Substitutions in a nanobody against a TusE/DsrC/DsvC family sulfur relay protein

The target is a TusE/DsrC/DsvC family sulfur relay protein from a Gammaproteobacteria bacterium: MTNIEQNTSYSPTGNNDSSDRAREVENWNIEQLMHNADQHGVDISDHHLDVIHFLRDYYVENGWPKKTHELTRLLDKKFKHIGGKRYLHQLFPQGPLTQGAQLAGLPALYNVVDRSFGTAH

The starting nanobody, numbered sequentially along its chain, is: QVQLQESGGGLVQAGGSLRLSCAASGSISDSALVTWYRQAPGKQREWVATMLRGGNIYYASSVEGRFTLSRDNAKNTVYLQMNSLKPEDTAVYYCNLIQDGQRYWGQGTQVTVSS

In silico complex, binder last:
């Protein structure tokens, strides 16, 4: 027994494997994104889509991490080339995890400290 | 400040084609967001197509395969080529441009598709 899976992730909707999560979120598309973004005053860019697709792939493959800072760190690393965490908060003023998940048609994360440096959910 | 002027609307029979133009009074940034919307009487505004800052183009499912969005930077103009038109495409079409933190709208051009 060399790799004991630790219970470090969750699905807010109880979908415990990747195929269930993929079905859960399969009805998302660019048309829904554009309507949602328009209603919330977000001007969608290619960088927004890159983050949204990353979050969608991540959730389907892994669920959400119980320790939300792990995902924040992954986003910062993945998008370092365009400015990392600082730029991500410019793209998503309501928070890259909170607003990013909402725009991506994903279930909300629990207990996220996501707005720039001073506001918790 | 940029001003937008749509043209090319009109009356056309089903199956026909129209080419809408959206002329900008100034330069369109290479990173500008360009969107077409449409609104039929008594309905909410509907998204039609968007060219994102990187140049990728997306279409609403109701128009994909029939409409083509393009731009000519030398002429500061955006086009919407509309083929295989259906009566359901009848609407006022609006050009929308977002650049440098500012959103600009055209006045709209009427497209009427008769059966």

Every structure and every effect on binding described here is a computed prediction, not a measurement.

1. We change the nanobody's leucine 52 to aspartate and tyrosine 58 to threonine, both in CDR2. Leu52 rests against the target's Ile44, Asp46 and Leu49, and Tyr58 against its Ile30 and Leu49. In this variant, predicted recognition of the target is poorer than in the parent sequence. No reliable pose emerges. Lost hydrophobic surface or a new negative charge near Asp46 could be responsible, but we cannot separate the substitutions.

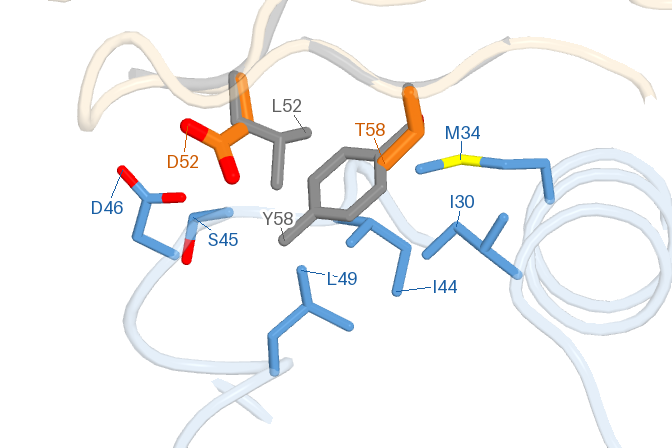
Leucine 52 to aspartate and tyrosine 58 to threonine, overlaid on the parent's pose near target Ile30, Ile44, Asp46 and Leu49, with old side chains gray, new ones orange and target residues blue. These views use one predicted model apiece and draw its polar contacts as dashes; some don't hold up in repeat predictions, and the text doesn't count them.

2. Now we change only leucine 52 to isoleucine, at the same contact with the target's Ile44, Asp46 and Leu49. With isoleucine in place, predicted binding falls. The complex cannot be placed with confidence. Isoleucine is just as hydrophobic but branches closer to the backbone, so shape probably matters here.

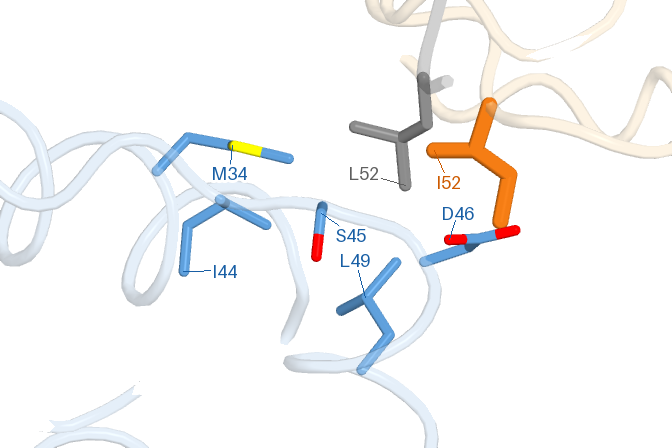
Leucine 52 to isoleucine, with target Met34, Ile44, Ser45, Asp46 and Leu49.

3. We change glycine 54 to leucine in CDR2 and arginine 103 to glutamine in CDR3. The backbone of Gly54 hydrogen-bonds to the target's Asp46, and Arg103 forms a salt bridge with its Asp43. Applied to the parent sequence, the pair is predicted to disfavor binding. The pose is uncertain. Glutamine lacks the charge for a salt bridge, and leucine may crowd Asp46; either could contribute.

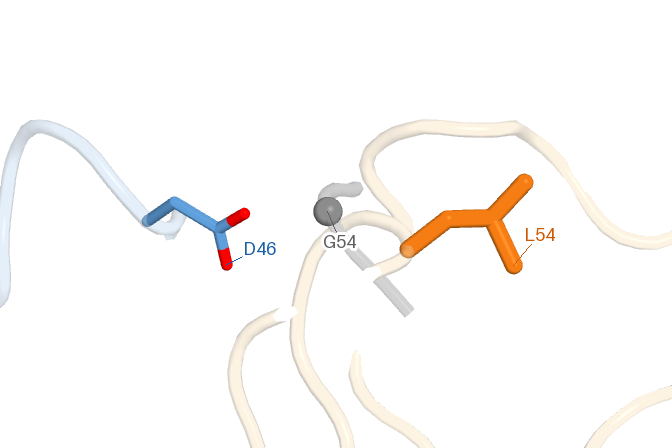
Glycine 54 to leucine, with target Asp46.

4. Next is threonine 50 to phenylalanine, at a CDR2 position that lies against the target's Met34. In the Phe50 variant, modelled recognition is poorer than in the parent sequence. There is no dependable pose to inspect, but the ring may be too large for the space beside the methionine.

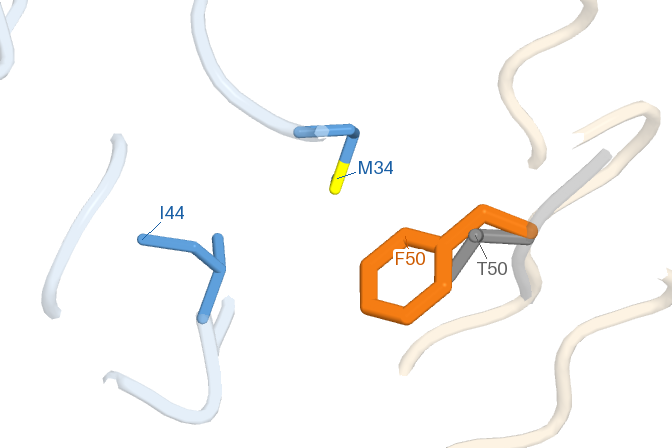
Threonine 50 to phenylalanine, overlaid on the parent's pose near target Met34 and Ile44.

5. We change leucine 52 to glycine and arginine 53 to proline. Leu52 meets the target's Ile44, Asp46 and Leu49, while its CDR2 neighbor Arg53 only grazes Ser45 and Asp46. With both in place, predicted binding falls. The model settles on no clear pose. Glycine removes a packing side chain and proline restricts the backbone, so either might unsettle the loop.

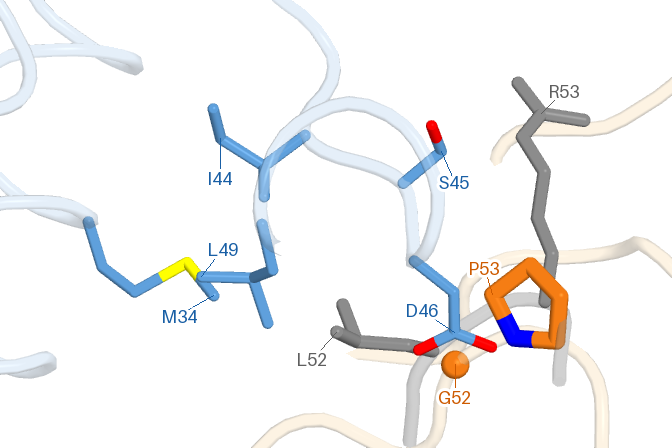
Leucine 52 to glycine and arginine 53 to proline, overlaid on the parent's pose near target Ile44, Ser45, Asp46 and Leu49.

6. In CDR3, we change isoleucine 98 to valine, where the side chain leans on Asp43 in a target loop. Applied to the parent sequence, this substitution is predicted to favor binding, and we keep it. Val98 still touches Asp43. Elsewhere, the nanobody's Leu52 gains contact with target Ser45, and its Asn56 touches and hydrogen-bonds to target Asp46. A slightly smaller side chain may let the surfaces settle closer.

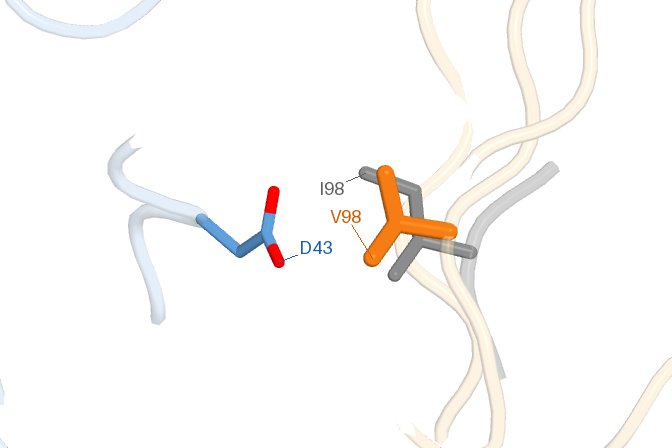
Isoleucine 98 to valine, with target Asp43.

7. We change glycine 54 to serine. In the current parent sequence, Gly54 only brushes the target's Asp46. In the Ser54 variant, predicted recognition improves, so serine is carried forward. Both its backbone and its hydroxyl hydrogen-bond to Asp46, as suits a small donor facing a carboxylate. This seems to outweigh losses elsewhere: the nanobody's Asn56 gives up its hydrogen bond to Asp46, Trp47 leaves target Ile30, and Leu52 leaves target Ile44.

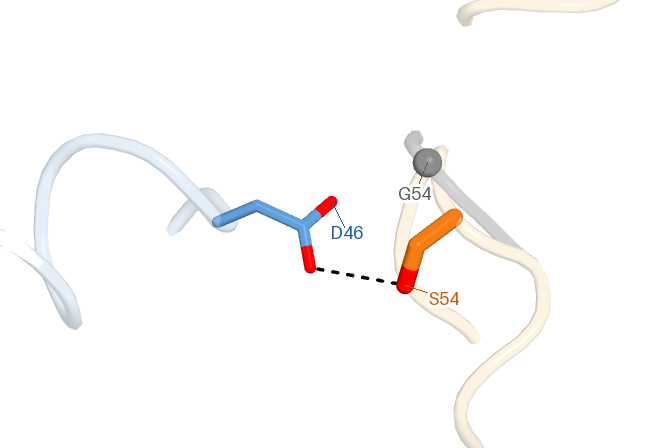
Glycine 54 to serine, with target Asp46.

8. We change valine 98 to isoleucine, restoring the original residue against the target's Asp43. With isoleucine in place, predicted binding falls. Ile98 keeps that contact, but the nanobody's Leu33 loses touch with Asp43, and Leu52 with target Ser45. This supports the idea that the extra carbon holds the target loop slightly away.

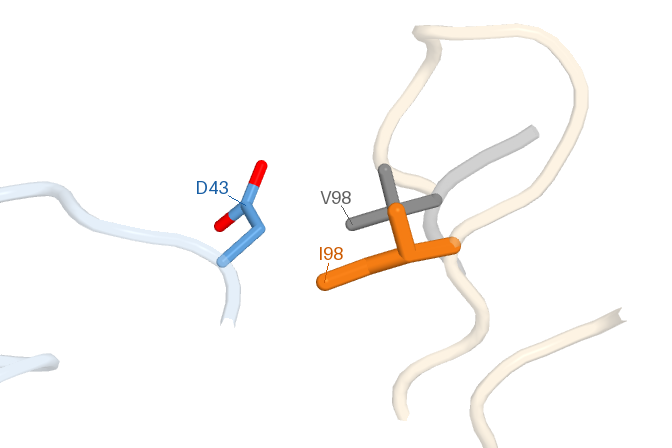
Valine 98 to isoleucine, with target Asp43.

9. We change leucine 33 to asparagine in CDR1 and arginine 103 to lysine in CDR3. Leu33 lies on the target's Asp43 and Ser45, and Arg103 pairs with the charge of Asp43. Together, the substitutions are predicted to favor binding, and both enter the parent sequence. Asn33 hydrogen-bonds to the backbone of target Ile44, while Lys103 keeps the salt bridge and also packs against Asp43. An amide plausibly suits this polar loop better than leucine, though we cannot apportion the credit.

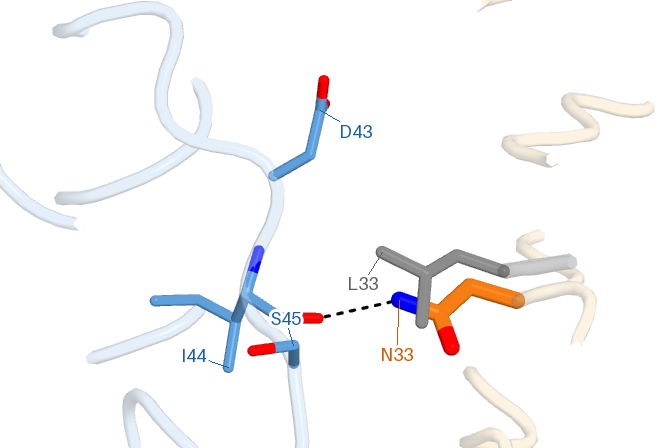
Leucine 33 to asparagine, with target Asp43, Ile44 and Ser45.

10. We change serine 54 to tyrosine, where backbone and side chain both hydrogen-bond to the target's Asp46. In the Tyr54 variant, computed recognition is poorer than in the parent sequence. Tyrosine hardly reaches Asp46, and those bonds disappear. The nanobody's Trp47 regains target Ile30, but its Glu46 comes near the like-charged target Glu31. The ring probably carries its hydroxyl too far out to replace serine's.

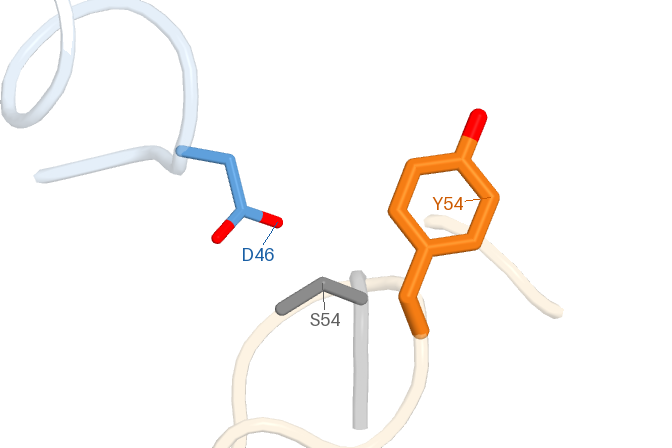
Serine 54 to tyrosine, with target Asp46.

11. In CDR1, we change alanine 32 to isoleucine, at a position with no consistent target contact. With isoleucine in place, predicted binding rises, and we keep the substitution. Ile32 makes no stable contact either, and the nanobody's Asn33 loses its hydrogen bond to target Ile44. The contacts do not explain this gain.

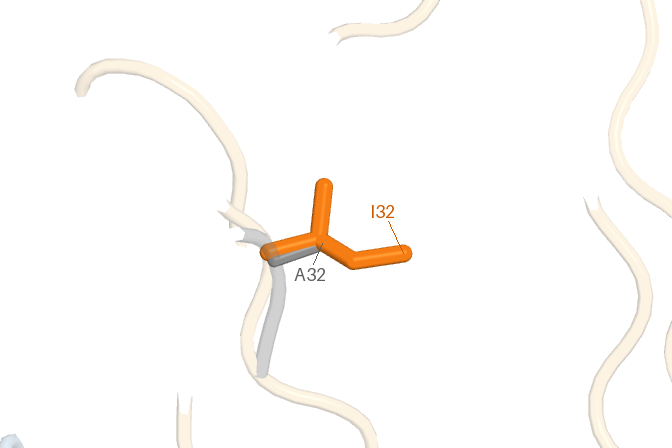
Alanine 32 to isoleucine, with no target residue close enough to be drawn.

12. We change leucine 52 to tyrosine. Leu52 currently sits against the target's Ser45 and Asp46. Applied to the parent sequence, this substitution is predicted to disfavor binding strongly. Yet Tyr52 reaches the target's Met34, Ile44, Ser45, Asp46 and Leu49, and hydrogen-bonds to the Ile44 backbone. Meanwhile, the nanobody's Thr50 loses Met34. The ring may wedge into a space better fitted to leucine, so more contact need not mean a better fit.

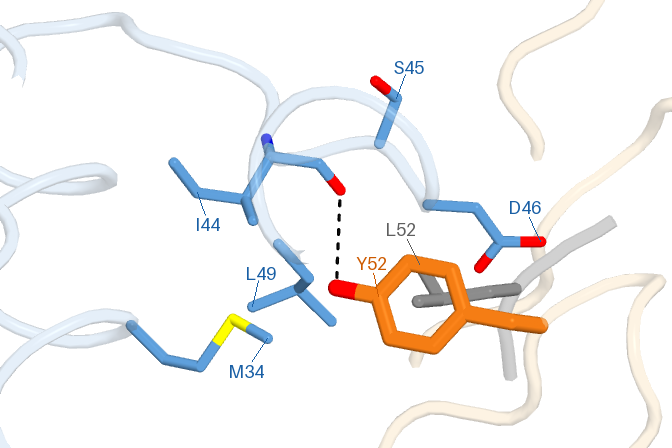
Leucine 52 to tyrosine, with target Met34, Ile44, Ser45, Asp46 and Leu49.

13. We change arginine 53 to lysine, at a position in only glancing contact with the target's Asp46. In the Lys53 variant, predicted recognition is about equal to that of the parent sequence, which keeps its arginine. Lysine is just as marginal a contact and retains the positive charge, which probably explains why so little changes.

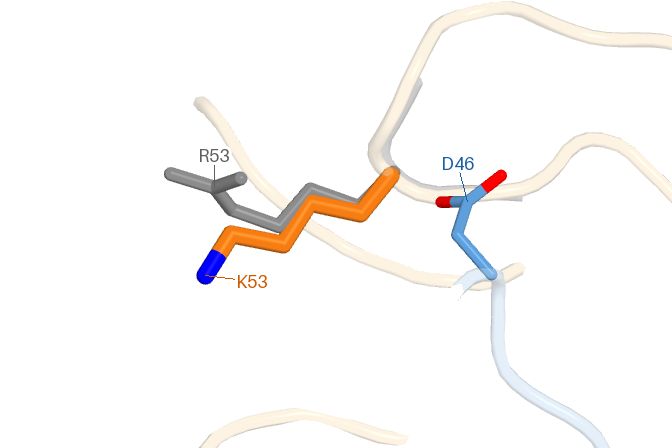
Arginine 53 to lysine, with target Asp46.

14. We change serine 31 to alanine in CDR1 and asparagine 56 to serine in CDR2. Ser31 has no regular partner on the target, and Asn56 just skims its Asp46. With both in place, predicted binding rises, and both are retained. Neither new residue holds a target contact. However, the nanobody's Ile32 now meets target Ser45, and Asn33 recovers its hydrogen bond to the Ile44 backbone. The benefit may come indirectly through the seating of CDR1, and we cannot assign it to either substitution.

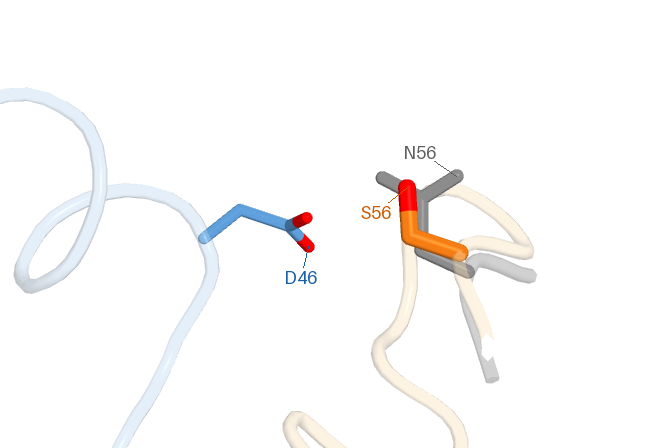
Asparagine 56 to serine, with target Asp46.

15. We change serine 54 to glycine, removing the hydroxyl that hydrogen-bonds to the target's Asp46. Applied to the parent sequence, this substitution is predicted to disfavor binding. The backbone hydrogen bond survives, which suggests that the hydroxyl makes its own contribution.

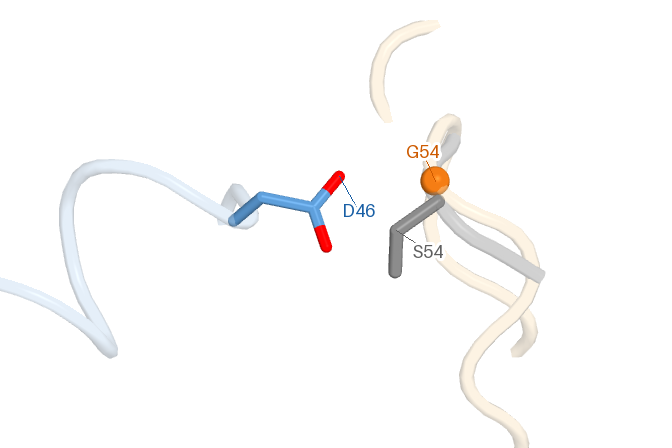
Serine 54 to glycine, with target Asp46.

16. We change serine 54 to histidine, again at the hydrogen bonds to the target's Asp46. In the His54 variant, modelled recognition is poorer than in the parent sequence. Histidine keeps the backbone bond and rests against Asp46, but its side chain forms no hydrogen bond. Packing apparently cannot make up for a well-placed hydroxyl.

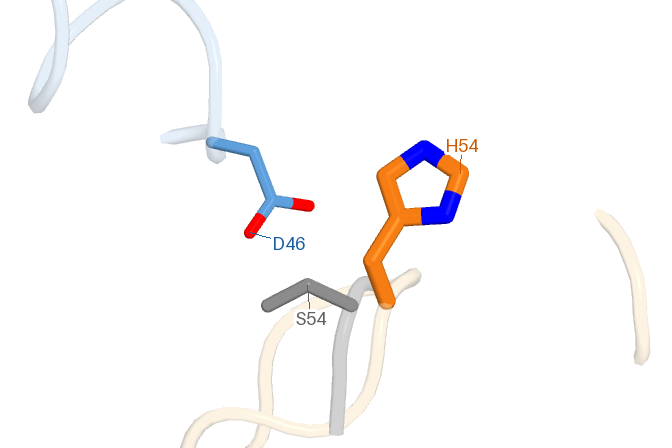
Serine 54 to histidine, with target Asp46.

The best design overall is the one from trial 14, carrying Ala31, Ile32, Asn33, Ser54, Ser56, Val98 and Lys103. It is predicted to bind far better than the starting nanobody, with a confidently modelled interface.

Its sequence is: QVQLQESGGGLVQAGGSLRLSCAASGSISDAINVTWYRQAPGKQREWVATMLRSGSIYYASSVEGRFTLSRDNAKNTVYLQMNSLKPEDTAVYYCNLVQDGQKYWGQGTQVTVSS

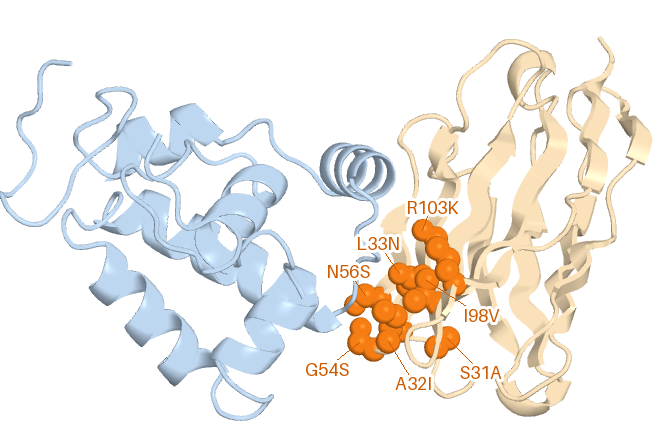
The whole final complex, with the target pale blue, the nanobody pale orange and the side chains that differ from the start as orange spheres.

So what does this target want? The predictions favor a binder that meets its acidic residues with hydrogen-bond donors and positive charges. Target Asp46 takes hydrogen bonds from the backbone of the nanobody's Arg53 and Ser54, and from the Ser54 hydroxyl. At target Asp43, the favored design offers a compact Val98 and a positive Lys103. Along the same target loop, the nanobody's Asn33 bonds to the Ile44 backbone and Ile32 touches Ser45.

On the target's helices, the predictions favor keeping the existing packing: the nanobody's Leu52 against Asp46 and Leu49, Thr50 against Met34, and Tyr58 against Ile30 and Leu49, although Tyr58 is never varied alone. The framework also takes part, with Trp47 on target Glu31 and Met34, Ser61 hydrogen-bonding to Glu31, and Tyr37 and Arg45 meeting Asp38, but these positions are untested.

The predictions argue against phenylalanine at nanobody position 50, isoleucine at 98, glycine or bulky side chains at 54, and every replacement tried for Leu52, above all tyrosine. Removing the charge at 103 is suspect, though tested only in combination. Overall, they favor close-fitting side chains and well-placed polar groups over added bulk at the center of the interface.